Interviewer: The target is a flavodoxin-like domain-containing protein, possibly just one domain of it. Its site combines a helix bearing hydrophobic side chains and arginines with nearby loops.

The target sequence is: MKVLVAYYSRTGNTRRVAEAIAKSLEAEVEDIRDYENRLGVIGFLRSGYEALRRRPAAIQPVKKNPEEYDVVVIGSPVWAGSLSSPVRAYLTMHGHKIKEVALFTTYGISEGRIFRQMEELLPKKPIAEISIREGEIRSGEYLKKIEKFIGVLKRLGKRILHDNSGAT

The starting binder, a helical miniprotein of 87 residues, is: SDDAIIREIRRLFEEMLADVADDPEDLRDYAFLLRDHAAQFRRMRREYRPGSENERLLRRAERLTRRDLRRTERQLRIVERRSRRAN

Modelled complex:
């Protein structure tokens, strides 16, 4: 099973979760990058409003082609209860290329509408979804929380490997 | 400076409210955003010493955000009355 973890992270929280998932699945990583300075109070406010208005960000060209992977794991922070603008751009441009998708989010207060918004940009229902609160990342509790999510993906990988071993 | 940052926040809030002012769904979404941001500013303040410059800046940002929330809720009531009258 060939897995890609594609994520955007403003402050490092989403990256920490993405790295733990990628390590456990021996997955390749796409660090989605945009062009905006999103730090500080002004960056925070503009980012939240962009997400609220469902505006995709301008993102740098992808380095990994999602069509080459059996499963793509998408990671986004929640901004103002919504999908982050960089991940919206990624899914708008590349979501239709994904064979199987799993979703994770990181949030401060609530996950809001982020899963619905990501699902609207995908051709298939995700095989797994998980949301992780920022406090759980700081405490390390997230590592135990993602075990079930990872287990679902590993079981799918065994099915894909088995199905493809007959060479049809 | 902090005062320049606060002036920019005010300008952003004026721009954002004007962008959503005529649509009750957009106004409800904007009110949610302002509640979320006020709570986030409060959370961010906990990462700094009480009274530090960053803590004071975040406290000012939180107050402005809650003020804009009240303005947004008032605008929402106006637009909702217009919708009922038009029906």
């Amino acid at each position: 099973m060939k897995v890609l973890v594609a994520y955007y992270s403003r402050t490092g929280n989403t990256r920490r979760v993405a790295e733990a998932i990628a390590k456990s699945l021996e997955a390749e990583v796409e660090d989605i990058r945009d062009y905006e300075n999103r730090l500080g109070v002004i960056g925070f406010l503009r980012s939240g409003y962009e997400a609220l208005r469902r505006r995709p960000a301008a993102i740098q060209p992808v380095k990994k082609n999602p069509e080459e992977y059996d499963v793509v794991v998408i990671g986004s922070p929640v901004w103002a209860g919504s999908l982050s603008s960089p991940v919206r751009a990624y899914l708008t441009m590349h979501g239709h290329k994904i064979k199987e998708v799993a979703l994770f989010t990181t949030y401060g207060i609530s996950e809001g509408r982020i899963f619905r918004q990501m699902e609207e940009l995908l051709p298939k229902k995700p095989i797994a979804e998980i949301s992780i609160r920022e406090g759980e990342i700081r405490s390390g509790e997230y590592l135990k929380k993602i075990e079930k999510f990872i287990g679902v993906l590993k079981r799918l990988g065994k099915r894909i490997l088995h199905d493809n071993s007959g060479a049809t | 400076s902090d005062d320049a940052i606060i002036r920019e926040i005010r300008r952003l809030f004026e721009e954002m409210l004007a962008d959503v002012a005529d649509d009750p769904e957009d106004l409800r979404d904007y009110a949610f955003l302002l509640r979320d941001h006020a709570a986030q500013f409060r959370r961010m303040r906990r990462e700094y010493r009480p009274g530090s410059e960053n803590e004071r800046l975040l406290r000012r940002a939180e107050r402005l955000t809650r003020r804009d929330l009240r303005r947004t809720e008032r605008q929402l009531r106006i637009v909702e009355r217009r919708s009922r009258r038009a029906n």

How do they meet?

Designer: Binder helices 1 and 2 cover the target's V41 to R55, and helix 2 also reaches target loops around A80 and I109. All structures and binding effects here are computed, not measured. Each design makes replacements in the template, the best binder so far.

Interviewer: What do H37→Y and F41→L do in helix 2?

Designer: Both original rings touch target F44 and L45, and F41 also meets target V41. The design ranks worse. Y37 adds hydrogen bonds to the target backbone, but L41 only grazes the surface, so lost packing may outweigh them.

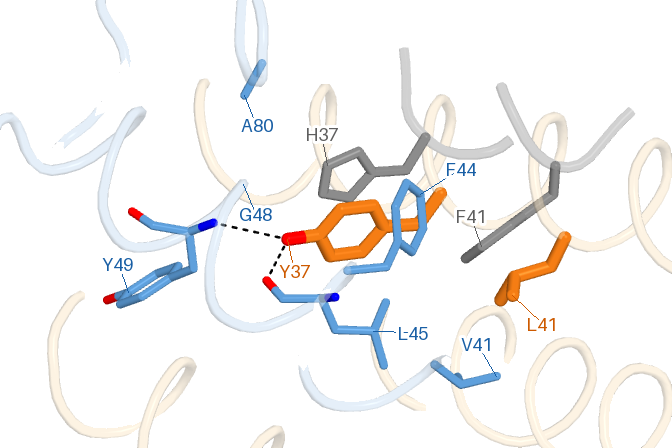
H37→Y and F41→L beside target F44 and L45, with old side chains gray, new ones orange and target residues blue. Only one of the repeated predictions is pictured each time, with dashes for its possible hydrogen bonds; the description keeps to bonds found in a majority of the models.

Interviewer: And F32→W, D36→L and E47→R, along the same helix?

Designer: F32 touches target A80 and G81, D36 skims target A80 and I109, and E47 has no stable partner. Predicted affinity is higher, and this becomes the template. W32 reaches target L52, while L36 still touches lightly and R47 stays free. A larger ring and one less charge plausibly suit this nonpolar patch, though neither is tested alone.

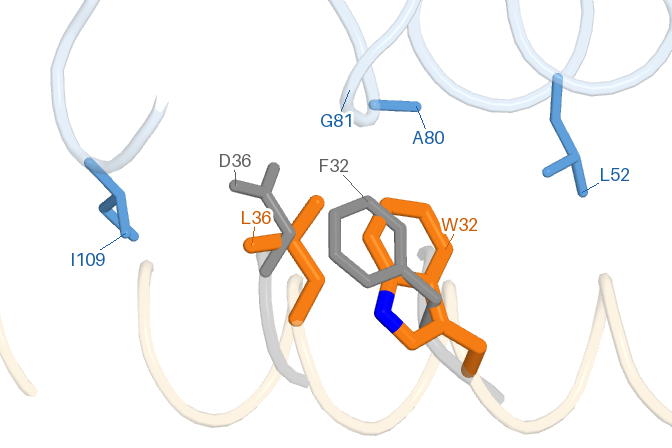
F32→W and D36→L near target L52, A80 and I109.

Interviewer: What about W32→M with L33→I?

Designer: Both template residues contact target L52 and A80, with L33 also meeting target Y49. This design ranks far worse. M32 only brushes A80 and I33 loses Y49, suggesting poorer coverage of the patch.

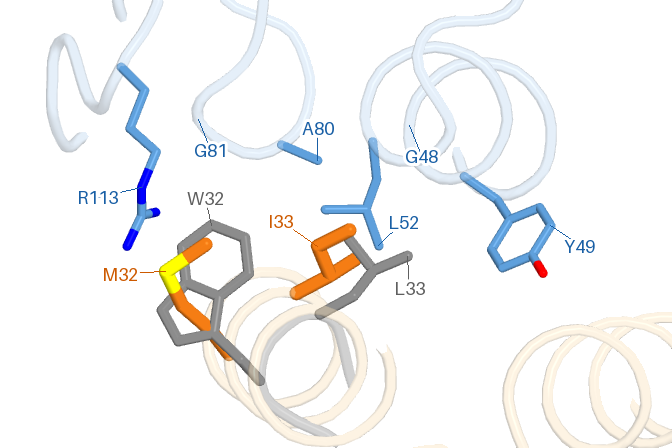
W32→M and L33→I near target Y49, L52 and A80.

Interviewer: How do M16→A, D19→Y and L58→V fare?

Designer: In helix 1, M16 and D19 hydrogen-bond to target Y49, and D19 forms salt bridges with target R53 and R55. L58, in helix 3, grazes target V41. The design is far less likely to bind, by the model. It has no reliable placement, so blaming the removed charge is only an inference.

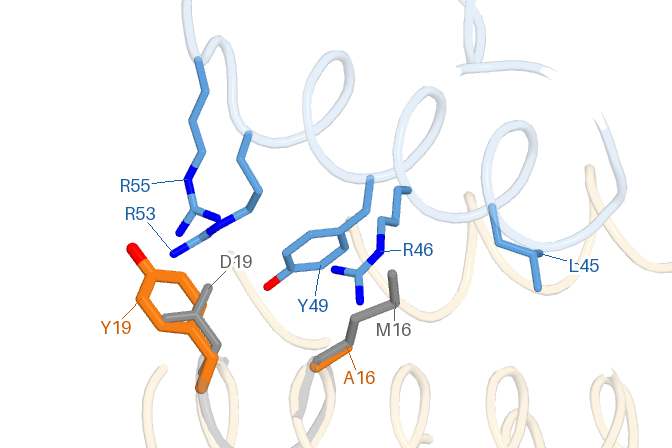
M16→A and D19→Y, overlaid on the template's pose, near target Y49, R53 and R55.

Interviewer: And V20→T, L36→F and R47→V?

Designer: V20, in helix 1, lies against target Y49 and R53, L36 skims the target loops, and R47 is free. Predicted affinity is much lower. T20 keeps only Y49, F36 meets target I109, and binder F41 loses target F44. Added polarity at 20 or bulk at 36 may disturb the fit.

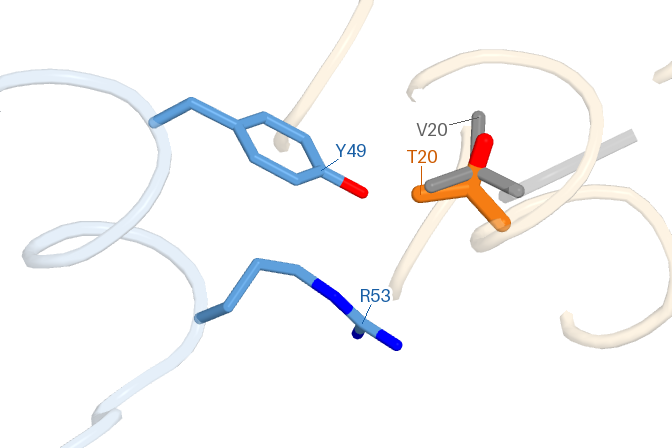
V20→T beside target Y49 and R53.

Interviewer: What happens with I9→M, L12→E and Y30→W?

Designer: In helix 1, I9 touches target V41, I42 and L45, and L12 meets target L45 and R46. Y30, in helix 2, meets target Y49. The design ranks about the same, so the template stays. The binder repositions, with E12 pairing with target R53 and R55, perhaps offsetting lost packing.

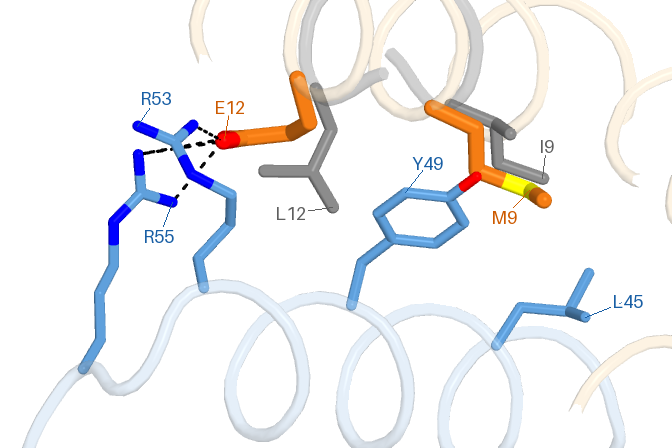
I9→M and L12→E near target L45, Y49, R53 and R55, with the template overlaid on the new pose.

Interviewer: And D19→Y with Q40→A?

Designer: D19 holds target Y49, R53 and R55, while Q40, in helix 2, rests against target F44. This is expected to be a much weaker binder. Its placement is uncertain, but tyrosine cannot form aspartate's salt bridges, a plausible cost.

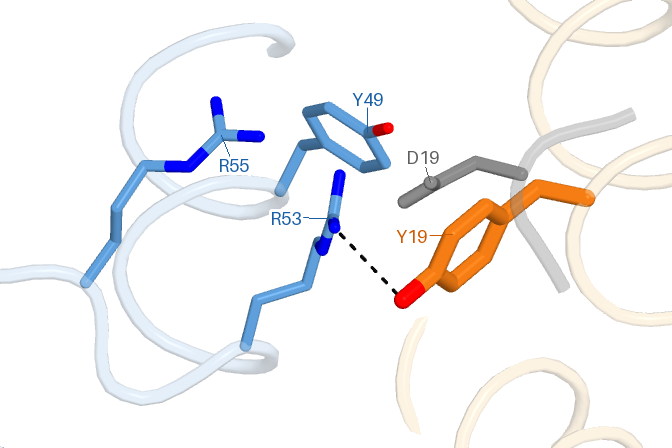
D19→Y beside target Y49, R53 and R55.

Interviewer: What of V20→N and W32→Q?

Designer: V20 contacts target Y49 and R53, and W32 covers target L52 and A80. Predicted affinity is lower. The binder moves, N20 disengages, and Q32 meets target R113. Polar amides probably replace hydrophobic packing poorly.

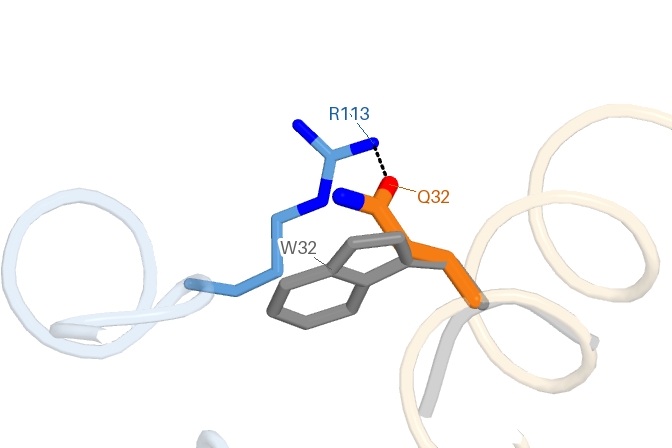
W32→Q near target R113, with the template overlaid on the new pose.

Interviewer: Suppose W32→Q comes with D19→L?

Designer: W32 sits on that same patch, and D19 bridges target R53 and R55 beside Y49. The design ranks far worse. No dependable pose emerges to explain it, though leucine, like tyrosine, lacks the charge those arginines seem to need.

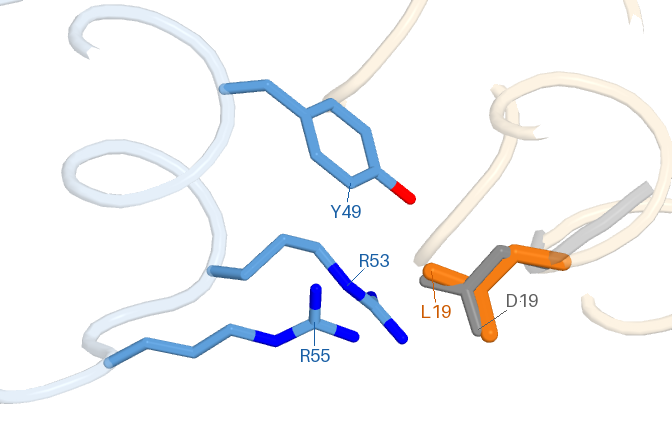
D19→L, overlaid on the template's pose, near target Y49, R53 and R55.

Interviewer: How about D26→E, W32→L and H37→W?

Designer: In helix 2, D26 pairs with target R53, W32 covers target L52 and A80, and H37 meets target F44 and L45. The design ranks worse. E26 keeps the salt bridge and W37 adds target G48, but L32 loses contact, possibly the main cost.

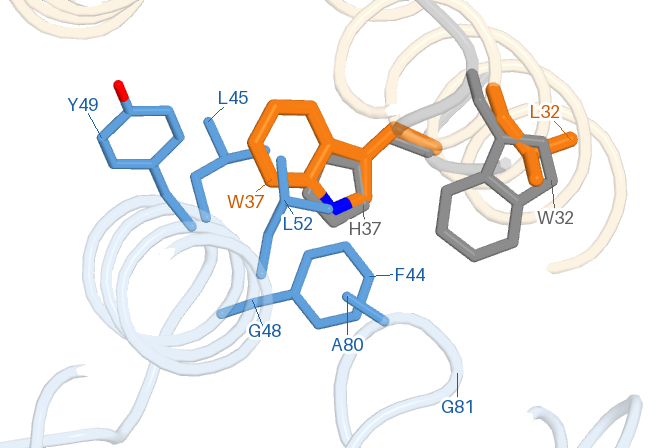
W32→L and H37→W near target F44, L45, G48 and L52.

Interviewer: And R11→Q with D26→K?

Designer: R11, in helix 1, has no lasting contact; D26 pairs with target R53. By the model, this design is less likely to bind. Neither new residue engages, and the binder shifts, plausibly because lysine cannot pair with arginine.

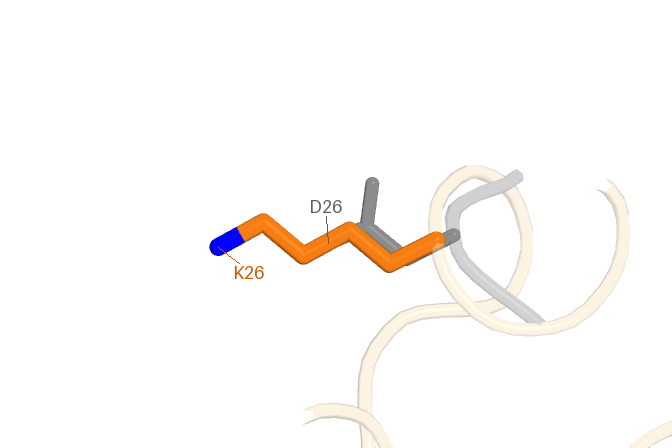
D26→K, with the template overlaid on the new pose and no target residue close enough to draw.

Interviewer: What do R7→A and L33→A do?

Designer: R7, in helix 1, has no stable partner, while L33 touches target Y49, L52 and A80. This is expected to be a stronger binder and becomes the template. A33 keeps only L52, but binder Y30 gains target L52, and W32 trades target A80 for G81. A smaller side chain may let its neighbours settle, though R7→A could also contribute.

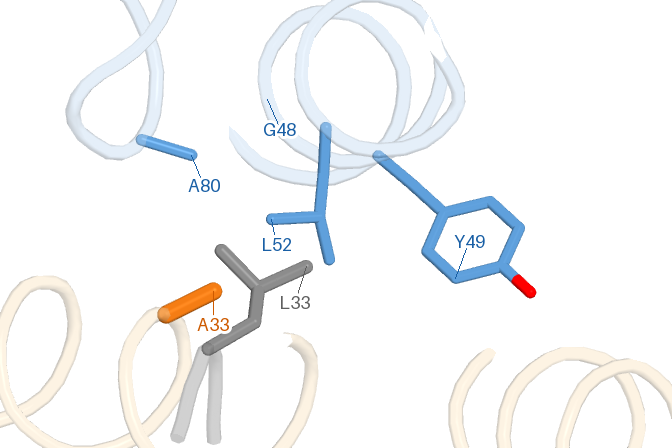
L33→A near target G48, Y49, L52 and A80.

Interviewer: What about V20→L, D29→E and F41→W?

Designer: V20 meets target Y49 and R53, D29 touches target L52 and pairs with target R113, and F41 covers target V41, F44 and L45. Predicted affinity is much lower. W41 keeps those partners, but L20 loses Y49, E29 loses the salt bridge, and binder D19 parts from target R55. All three replacements are larger, so crowding is plausible.

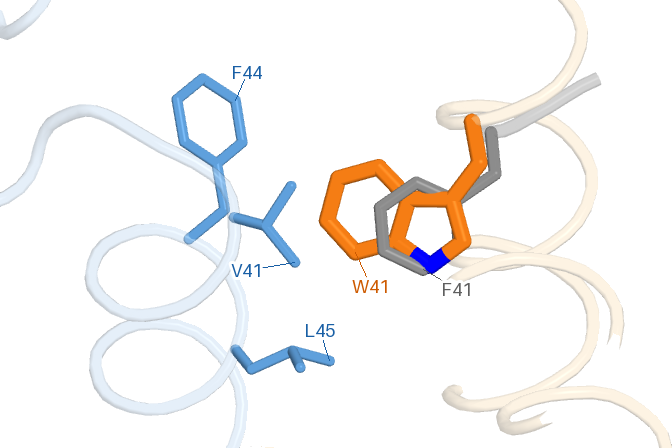
F41→W beside target V41, F44 and L45.

Interviewer: And V20→Y, D26→Y and R43→Y?

Designer: V20 and D26 both engage target R53, while R43, in helix 2, pairs with target E134 near target R138. The design ranks worse. The binder moves, leaving Y20 free, Y26 on target R54 and Y43 on target I109. These ring contacts probably fail to repay the lost salt bridges.

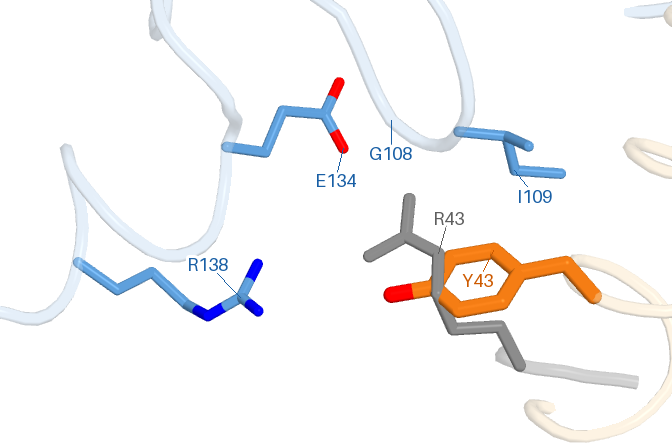
R43→Y near target G108, I109, E134 and R138.

Interviewer: How do I9→R, L12→Y and F41→Y fare?

Designer: I9 and F41 share target V41 and L45, and L12 rests on target I42 and R46. This is expected to be a much weaker binder. In a changed pose, R9 and Y12 meet target Y49, and Y41 loses V41. Uncovering the hydrophobic end of the site is a possible cause.

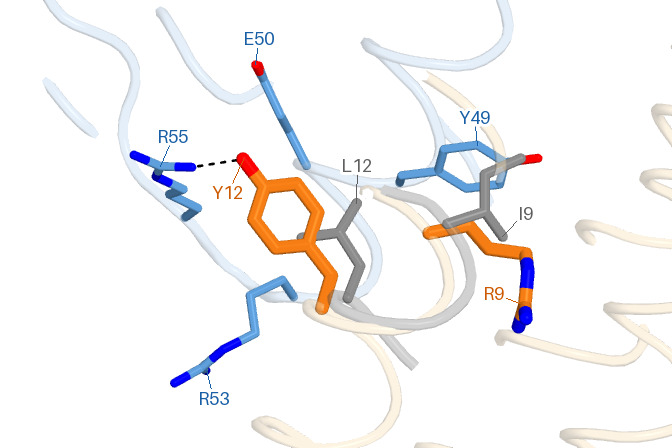
I9→R and L12→Y near target Y49, E50, R53 and R55, with the template overlaid on the new pose.

Interviewer: What happens with I5→V and L36→E?

Designer: I5, in helix 1, touches target I42, and L36 now lies against target A80 and I109. Predicted affinity is lower. V5 keeps its partner, but E36 retains only I109, and binder D29 and W32 lose target L52. An acid likely suits this nonpolar spot poorly.

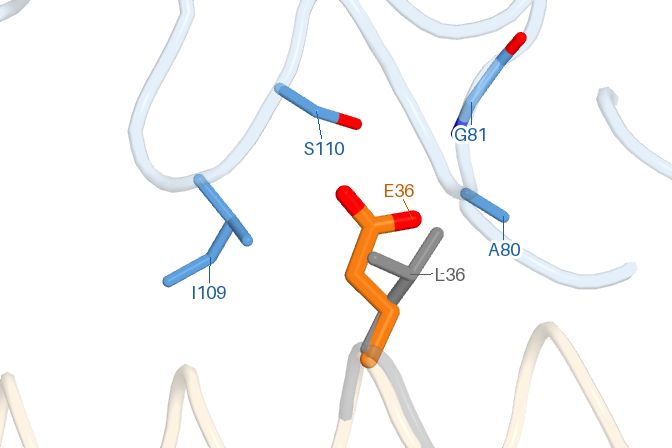
L36→E near target A80, G81, I109 and S110.

Interviewer: And D19→N with F41→R?

Designer: D19 holds target Y49, R53 and R55, and F41 covers target V41, F44 and L45. By the model, this design is far less likely to bind. The binder repositions, N19 disengages, and R41 loses V41. Removing a charge beside arginines and adding one on a hydrophobic surface may both hurt.

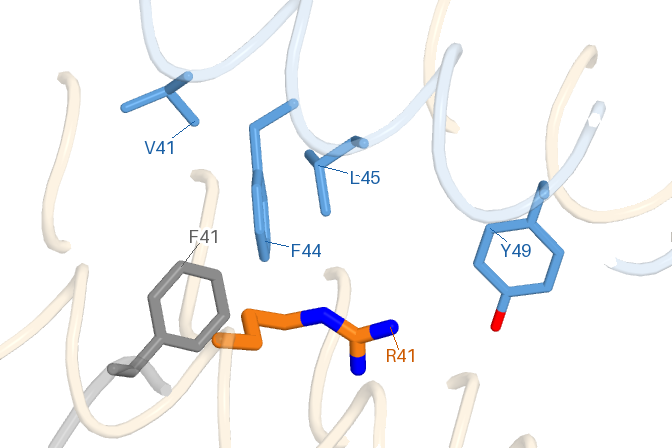
F41→R near target V41, F44, L45 and Y49.

Interviewer: Which design is best overall?

Designer: The template carrying R7→A, F32→W, L33→A, D36→L and E47→R. It ranks far better than the start, and its interface is predicted with confidence.

Its sequence is: SDDAIIAEIRRLFEEMLADVADDPEDLRDYAWALRLHAAQFRRMRRRYRPGSENERLLRRAERLTRRDLRRTERQLRIVERRSRRAN

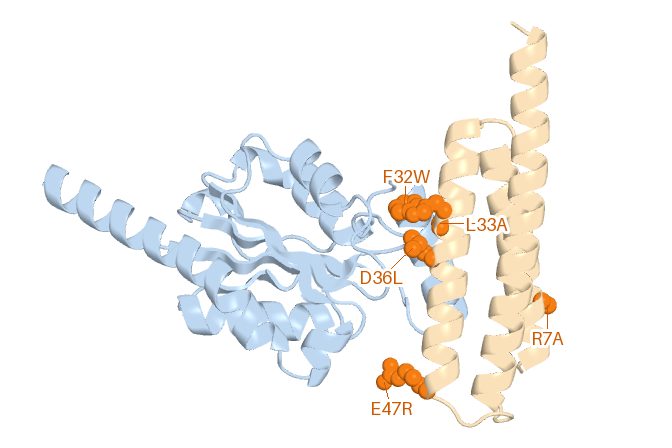
The final complex, with the target pale blue, the binder pale orange and side chains that differ from the start as orange spheres.

Interviewer: What does this target want from a binder?

Designer: Replacements come in groups, so individual roles are inferred. The predictions favor hydrophobic cover for target V41, I42, F44 and L45, supplied by binder I5, I9, L12, F13 and F41, although a repositioned binder tolerates glutamate at 12. Along helix 2, they favor a large ring at 32 and a small residue at 33 against target L52, with leucine at 36 facing target A80 and I109.

They also favor complementary charges: binder D19 and D26 for target R53, D19 also for R55, binder D29 for target R113, and binder R43 for target E134. Every design replacing D19 ranks far worse, and every one replacing V20, W32 or F41 ranks worse or far worse. The predictions argue against removing those charges, putting charge on the nonpolar patches at 36 and 41, or adding bulk where the template already fits.